User: The target is an aldolase from Rhodobacterales: MIHDPPLNAPNGAQVYVLRPRDTLRVDPVPIAQMVDALGEIGAEEAICLKLEDLTRHMRRICDFHNACDFEGLATRARSVVDLGDCIGLPLLAKVARDVVISVRNSDDMAVAATVARLTRIADVALFEVGNMQDQGA

The starting antibody Fv, numbered sequentially along each chain, is: VH: EVKLDETGGGLVQPGRPMKLSCVASGFDLSLYKMNWVRQSPEKGLEWVAQIRSKLKNYETYYSDSVKGRFTISRDDSKSSVYLQMNNLRAEDMGIYYCTSPRSRKGYWGQGTLVTVSA VL: DVVMTQTPLSLPVSLGDQASISCRSSQSFVDSNGNTYLHWYLQKPGQSPKLLIYKVSIRISGVPDRFSGSGSGTDFTLKISRVEAEDLGVYFCSQALLFPITFGGGTKLEIK

Predicted complex (target, then binder):
């Protein structure tokens, strides 16, 4: 997450400071259900695998958007909806759903805006959930 | 199956450079911090360097014994971690492992031997 | 640096004996959630170290329940309730909260 320390590049490079406006709210029920079913170690492993899945989905979303393959984009965005619901991240699921809606409406500006927002929210989710699982060196 | 495969070790003269590589398979390297750890009969296990993930801005950390001489780097698109070792000394001899704390399983590669000899 | 001191350096046992390995640290290493990043590794001859116990007491998948870890603060113990031939090798403790990550000097578990 980029915040007050500036991310400076040599001349000619753009410096962009991301300031996410959305808060990451966690619904504790899905994770509690994982713990009940798998135990604490099993749940931690399952959450790590979901974060790996999220990374793959976001790469494919980027690839499909760049290729103007909007059907592929919507399909992967629906997978992120399911992932967000599965691990208790309703904002991630909502923003992914907004991508699906934007594609359905054939609104190219909304698709670009919602994909950008989804990317930021996915990065926040990866950062926050990863930090909760490992604070060590 | 998770696998870490170190290569690049061998015989090197003091003061010369050497570069180690570690290729990861069976998991997504891009989410995880990665370490180099070395082992010698005299010093046992000794942590060498760490590189954090992209989300942690690829931050790097070094033991005092290698700081300024060694550089850890990564290329997530190749599922690889590297250790550039400059100005090698006899005290750097040992087996070098790359390690990943993925899912608390603590995977280690098989190691690659670095021998420093005139 | 957090110094990790293991005792004993060599632990000769008969098969079926209980074994106990001590690891002491020069300071505590507890995160904001109360987790102590004390890990135990087993290195069998000719192999790389393998993680055995995570965060003091959590056995890694596939590790038999005859292994148990315990301790707090700066004093930690690994116990093996009934030593089997596959348990022989060198055991290392490690702290992984504070830089530099540090390891104990090892305890060789071997047959009398």
């Amino acid at each position: 997450m980029i915040h007050d320390p500036p991310l400076n590049a040599p001349n000619g490079a753009q410096v962009y400071v991301l300031r996410p406006r959305d808060t990451l709210r966690v619904d504790p029920v899905p994770i509690a259900q994982m713990v009940d079913a798998l135990g604490e170690i099993g749940a931690e492993e399952a959450i790590c695998l979901k974060l790996e899945d999220l990374t793959r989905h976001m790469r494919r979303i980027c690839d499909f958007h760049n290729a103007c393959d909007f059907e592929g984009l919507a399909t992967r965005a629906r997978s992120v909806v399911d992932l967000g619901d599965c691990i208790g991240l309703p904002l991630l699921a909502k923003v992914a759903r907004d991508v699906v809606i934007s594609v359905r409406n054939s609104d190219d500006m909304a698709v670009a805006a919602t994909v950008a927002r989804l990317t930021r929210i996915a990065d926040v989710a990866l950062f926050e959930v990863g930090n909760m699982q490992d604070q060590g060196a | 199956e998770v696998k870490l495969d170190e290569t690049g070790g061998g015989l090197v003269q003091p003061g010369r450079p050497m570069k180690l590589s570690c290729v990861a398979s069976g998991f997504d390297l891009s989410l995880y911090k990665m370490n180099w750890v070395r082992q010698s009969p005299e010093k046992g296990l000794e942590w060498v360097a760490q590189i954090r993930s992209k989300l942690k801005n690829y931050e790097t950390y070094y033991s005092d014994s290698v700081k300024g001489r060694f550089t850890i780097s990564r290329d997530d698109s190749k599922s690889s971690v590297y250790l550039q070792m400059n100005n090698l000394r006899a005290e750097d001899m040992g087996i070098y492992y790359c390690t990943s704390p993925r899912s608390r399983k603590g995977y280690w590669g098989q190691g690659t031997l670095v021998t420093v000899s005139a | 640096d957090v110094v990790m001191t293991q005792t004993p350096l060599s632990l000769p046992v008969s098969l079926g004996d209980q074994a106990s390995i001590s690891c002491r640290s020069s300071q505590s290493f507890v995160d904001s959630n109360g987790n102590t990043y004390l890990h135990w590794y087993l290195q069998k001859p000719g192999q790389s170290p393998k993680l055995l116990i995570y965060k003091v007491s959590i056995r890694i998948s596939g590790v038999p329940d005859r292994f148990s870890g315990s301790g707090s603060g700066t004093d930690f113990t690994l116990k093996i309730s009934r030593v089997e031939a596959e348990d022989l090798g060198v055991y290392f403790c490690s702290q992984a909260l504070l830089f530099p990550i540090t390891f104990g000097g090892g305890t060789k578990l071997e047959i009398k």

Advisor: All the structures and binding effects I describe are computed predictions, not measurements.

User: How would binding shift with heavy S30W + heavy K56D?

Advisor: It would likely weaken. Heavy Ser30 only grazes target Thr55, while heavy Lys56 lies against target Phe127 and hydrogen-bonds to Asn131. The mutant cannot be placed reliably, so either the bulky tryptophan or the reversed charge could be responsible.

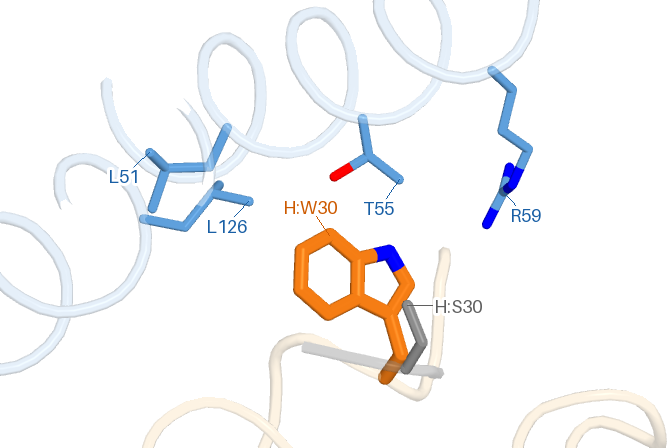
Heavy S30W near target Leu51, Thr55, Arg59 and Leu126, with the old side chain gray, the new one orange and the target's residues blue. Only one of the repeated predictions is pictured each time, with dashes for its possible hydrogen bonds; a bond that most other predictions lack is treated as absent in the text.

User: Describe how heavy L55A + light Y37Q binds compared with the reference, our best design so far.

Advisor: It is predicted to bind about equally, so the reference stays. Heavy Ala55 trades leucine's contacts with target Asp123 and Leu126 for Phe127. Light Gln37 loses tyrosine's hydrogen bond to target Gln135 and only skims Gln135 and Gly136. New contacts elsewhere, including light Tyr54 against target Ile41, may compensate.

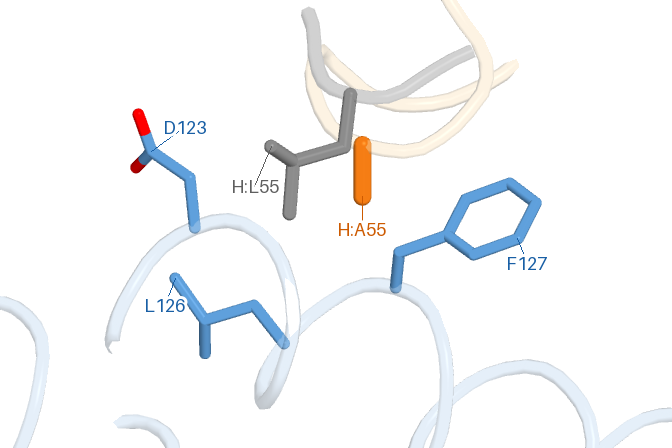
Heavy L55A with target Asp123, Leu126 and Phe127.

User: Will the target be bound less tightly after heavy F27G + light L98F?

Advisor: Yes, less tightly, by prediction, and the pose becomes uncertain. Heavy Phe27 has no lasting target contact, and light Leu98 just brushes target Ala137. Glycine might remove support from the first heavy loop, but the contacts don't settle the cause.

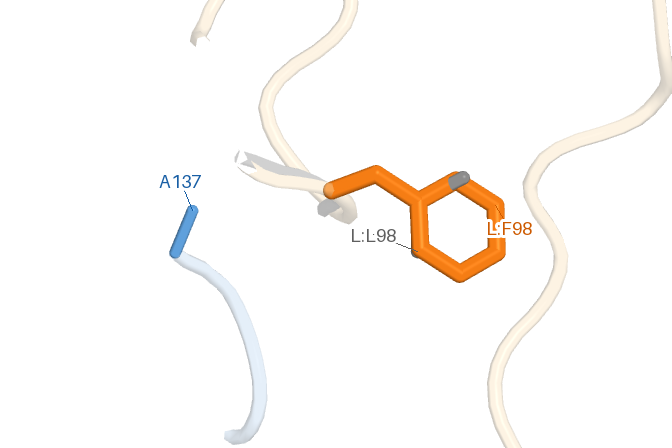
Light L98F, laid onto the earlier design's pose, with target Ala137.

User: I'm thinking about light L98V. Worth it?

Advisor: Not for binding; little change is expected, and leucine stays. Both side chains only graze target Ala137, which suggests this position contributes little.

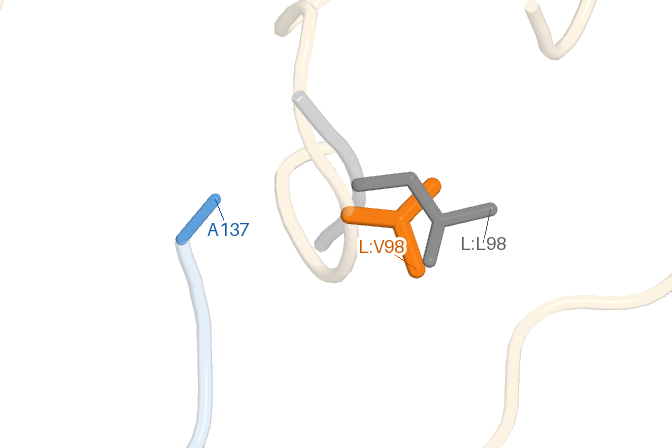
Light L98V with target Ala137.

User: What would heavy R52P + heavy K105D + light A96E do to binding?

Advisor: It would probably weaken greatly, leaving no dependable pose. Heavy Arg52 skims target Gly136 and Ala137, heavy Lys105 skims target Glu45, and light Ala96 shares a backbone hydrogen bond with target Ala137. Shifting charge toward negative may suit this acidic surface poorly, and proline could distort its loop.

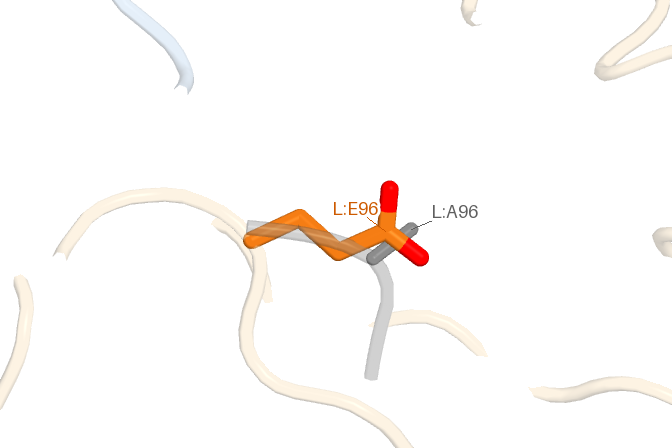
Light A96E, with no target residue close enough to draw.

User: How does heavy D28I + heavy L55P compare with the reference?

Advisor: It is predicted to bind more tightly and becomes the reference. Heavy Asp28 hardly reaches target Glu52 and Thr55, whereas isoleucine nestles against both and Arg56. Removing a negative charge beside Glu52 plausibly helps. Heavy Pro55 meets target Phe127 instead of Asp123 and Leu126, and heavy Tyr32 gains target Cys48. Neither mutation can take sole credit.

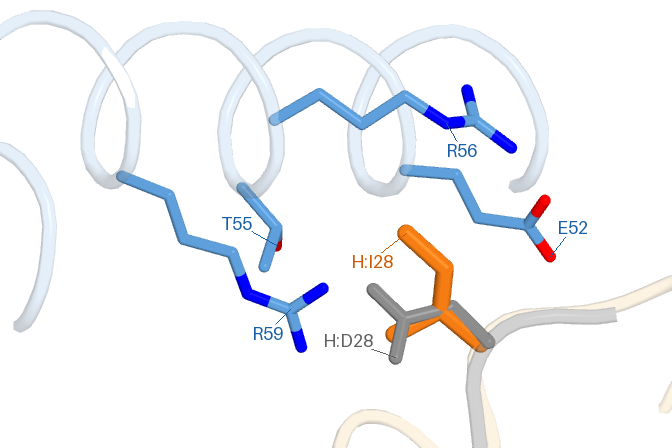
Heavy D28I with target Glu52, Thr55, Arg56 and Arg59.

User: Does heavy L31A + heavy R102L + light I58N loosen binding?

Advisor: Yes, far weaker binding is predicted, without a trustworthy pose. Heavy Leu31 rests on target Leu51, Glu52 and Leu126, and light Ile58 on target Ile41. Heavy Arg102 has no stable contact in this reference. Lost hydrophobic packing is a plausible cause, though the three mutations are confounded.

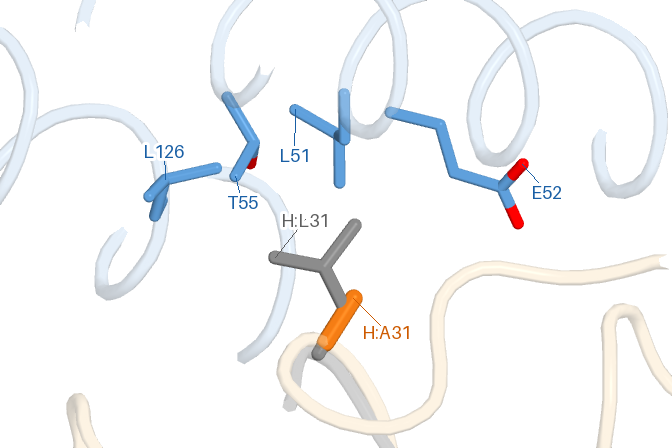
Heavy L31A, laid onto the earlier design's pose, with target Leu51, Glu52, Thr55 and Leu126.

User: Is heavy K33V + light Y54K worth making?

Advisor: Probably not; binding is predicted to fall sharply. Heavy Lys33 forms a salt bridge with target Asp134 and hydrogen-bonds to the Ala137 backbone, while valine holds no contact. Light Lys54 swaps tyrosine's packing against target Ile41 for a salt bridge with Glu44, which apparently cannot offset the losses.

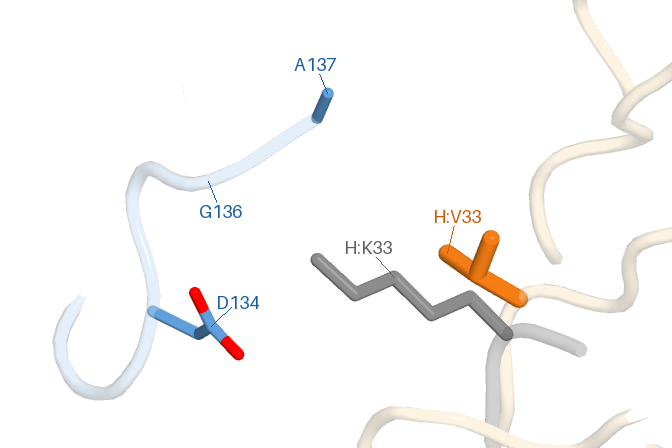
Heavy K33V with target Asp134, Gly136 and Ala137.

User: How would binding respond to heavy Y32L?

Advisor: It would likely weaken a great deal. Heavy Tyr32 lies against target Cys48 and hydrogen-bonds to Glu52, and leucine does neither. With only one mutation here, the ring's reach and its hydroxyl both look valuable.

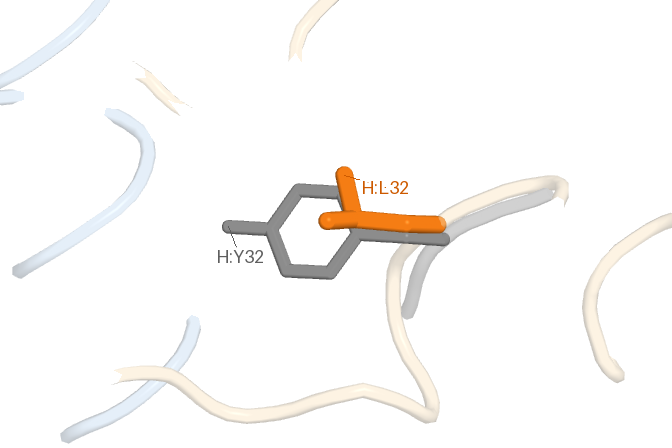
Heavy Y32L, with the old binder laid onto the new pose and no target residue close enough to draw.

User: Compare heavy I28L + light Y37E with the reference.

Advisor: Its predicted binding is about the same, so neither mutation is kept. Heavy Leu28 retains target Glu52 and Thr55 but loses Arg56. Light Glu37 gives up tyrosine's packing and hydrogen bonds with target Gln135 and Gly136, while heavy Arg52 picks up a bond to that glycine's backbone. Light Tyr37 again seems replaceable.

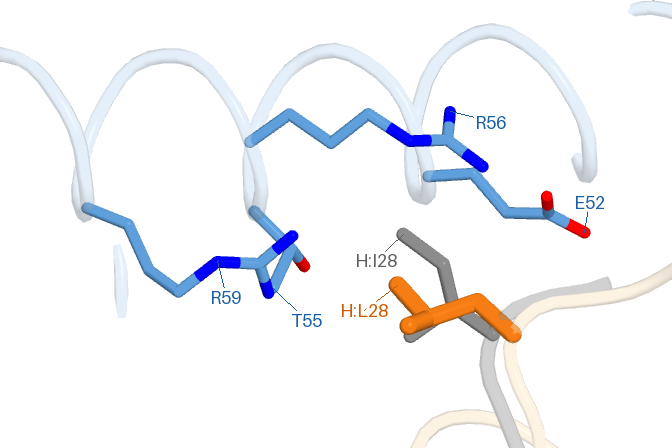
Heavy I28L with target Glu52, Thr55, Arg56 and Arg59.

User: Will the target be held less tightly after heavy I28F + heavy L31G + light L97F?

Advisor: Yes, much less tightly in the prediction, and the pose is unresolved. The heavy mutations replace two residues that sit against the target helix around Glu52, whereas light Leu97 only brushes the target's tail, Gln135 to Ala137. Shrinking heavy Leu31 is a suspect for the second time.

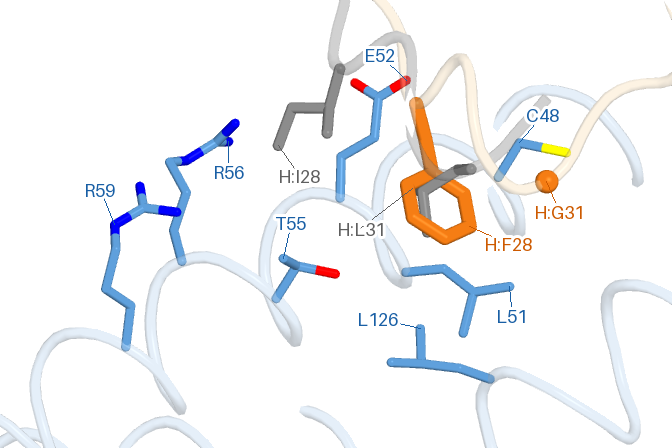
Heavy I28F + heavy L31G with target residues including Leu51, Glu52, Thr55 and Arg56.

User: I'm considering heavy K54N. Worth it?

Advisor: Probably, yes. A gain in binding is predicted, and this becomes the reference. Heavy Lys54 has no persistent contact, and asparagine only grazes target Phe127. The benefit may be indirect: heavy Pro55 gains target Asn131, and heavy Lys33 and Arg52 hydrogen-bond to the backbone of target Gln135 and Gly136, respectively.

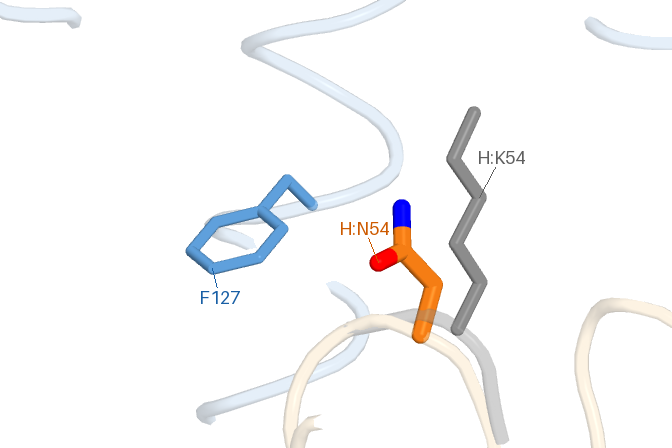
Heavy K54N, with the old binder laid onto the new pose, beside target Phe127.

User: How would binding change with light I58N + light L97F + light L98Q?

Advisor: It would probably strengthen, so all three carry forward. The contacts don't explain why: light Asn58 still meets target Ile41, and light Phe97 and Gln98 skim the tail as the leucines do. Since I58N and L97F are tolerated here, their earlier mutants more likely suffer from the heavy mutations.

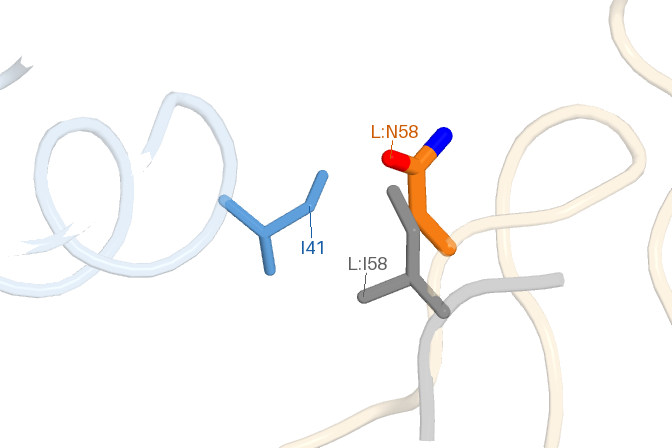
Light I58N with target Ile41.

User: Describe how heavy L31G alone compares with the reference.

Advisor: It is predicted to bind far more weakly, with no reliable placement. Heavy Leu31 covers target Leu51 and Glu52, and glycine has no side chain to do so. This isolates the position's importance and fits both earlier mutants that shrink it.

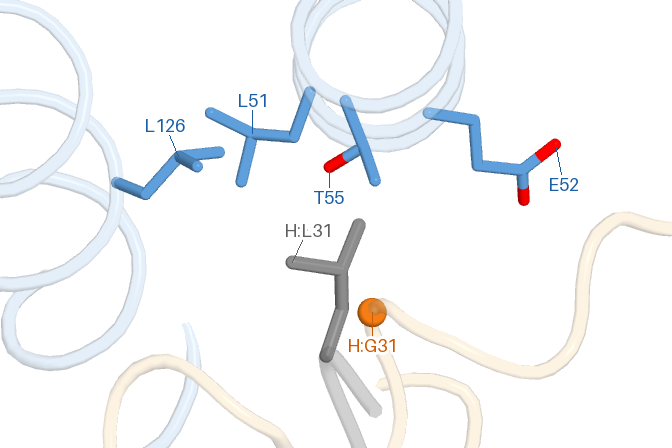
Heavy L31G with target Leu51, Glu52, Thr55 and Leu126.

User: Will binding be looser after heavy K105L + light Y37F + light S61H?

Advisor: No, it is predicted to be tighter, giving a new reference. Light Phe37 keeps the ring against target Gln135 and Gly136. Heavy Leu105 loses lysine's faint touch on target Glu45, and light residue 61 makes no steady contact either way. Heavy Ser103 gains a hydrogen bond to target Glu44, while heavy Arg102 leaves Glu44 for Gln133. This rearrangement may help, but no mutation is isolated.

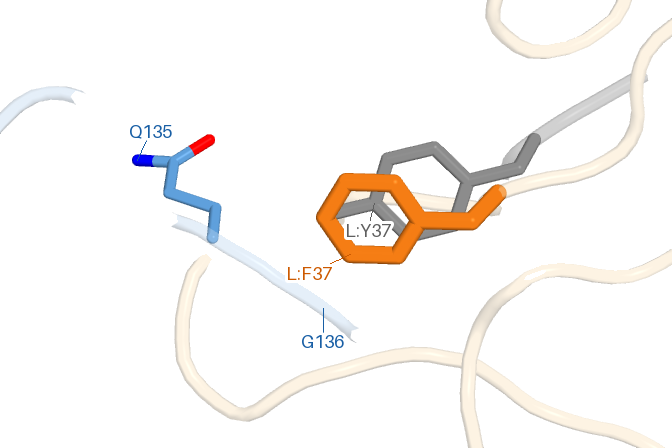
Light Y37F with target Gln135 and Gly136.

User: Is light F99I worth trying?

Advisor: Probably not; binding is predicted to drop. Both side chains contact target Ala137, but heavy Arg104 loses its packing against target Cys48 and its salt bridge with Glu52. The ring may help position the antibody, and a new salt bridge from light Lys55 to target Glu44 seems insufficient compensation.

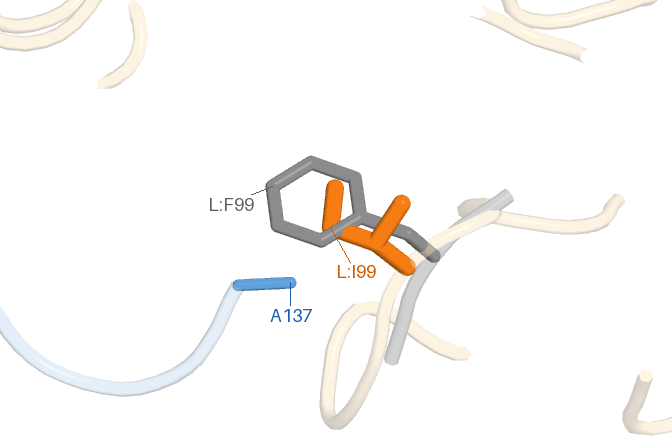
Light F99I with target Ala137.

User: How would binding shift with heavy R104N?

Advisor: It would likely weaken drastically. Heavy Arg104 stretches across target Cys48 and Leu49 and pairs with Glu52. The shorter, neutral asparagine only brushes target Gln135 and Ala137, and heavy Ser103 loses its bond to target Glu44. Length and charge both appear to matter.

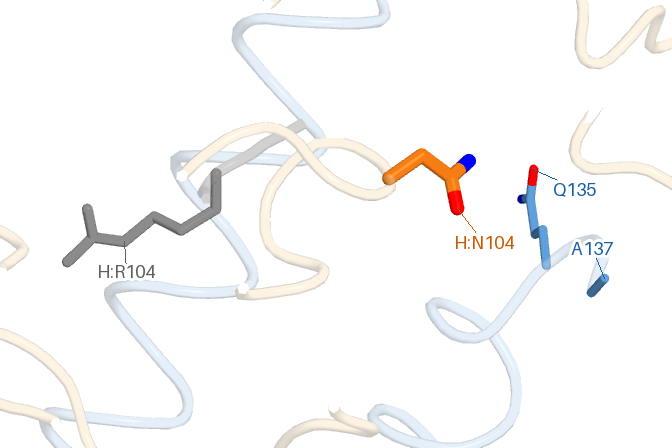
Heavy R104N, with the old binder laid onto the new pose, near target Gln135 and Ala137.

User: Which design comes out best, and what does this target want?

Advisor: The best carries heavy D28I + K54N + L55P + K105L and light Y37F + I58N + S61H + L97F + L98Q. It is predicted to bind far better than the start, with a confidently modelled interface: VH: EVKLDETGGGLVQPGRPMKLSCVASGFILSLYKMNWVRQSPEKGLEWVAQIRSNPKNYETYYSDSVKGRFTISRDDSKSSVYLQMNNLRAEDMGIYYCTSPRSRLGYWGQGTLVTVSA VL: DVVMTQTPLSLPVSLGDQASISCRSSQSFVDSNGNTFLHWYLQKPGQSPKLLIYKVSNRIHGVPDRFSGSGSGTDFTLKISRVEAEDLGVYFCSQAFQFPITFGGGTKLEIK

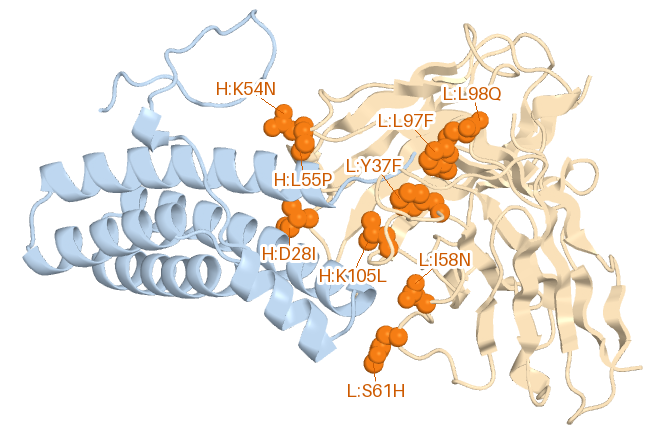
The final complex, with the target pale blue, the binder pale orange and side chains that differ from the start as orange spheres.

The predictions favor a close fit to the target helix around Glu52. Single mutations support a sizeable hydrophobe at heavy 31 against Leu51, tyrosine at heavy 32 for Cys48 and Glu52, and arginine at heavy 104 to cross Leu49 and pair with Glu52. Isoleucine or leucine appears to suit heavy 28.

At the target's tail, they favor phenylalanine at light 99 against Ala137 and, less directly, lysine at heavy 33 for Asp134. Near target Phe127, they prefer asparagine to lysine at heavy 54 and accommodate proline at heavy 55. Light 37 and 98 look more forgiving.

The changes to avoid are shrinking heavy Leu31, replacing heavy Tyr32 or light Phe99 with aliphatic residues, and removing the positive side chains that reach target Glu52 and Asp134. Swapping lysines for aspartates also looks risky, though that evidence comes only from combined mutations.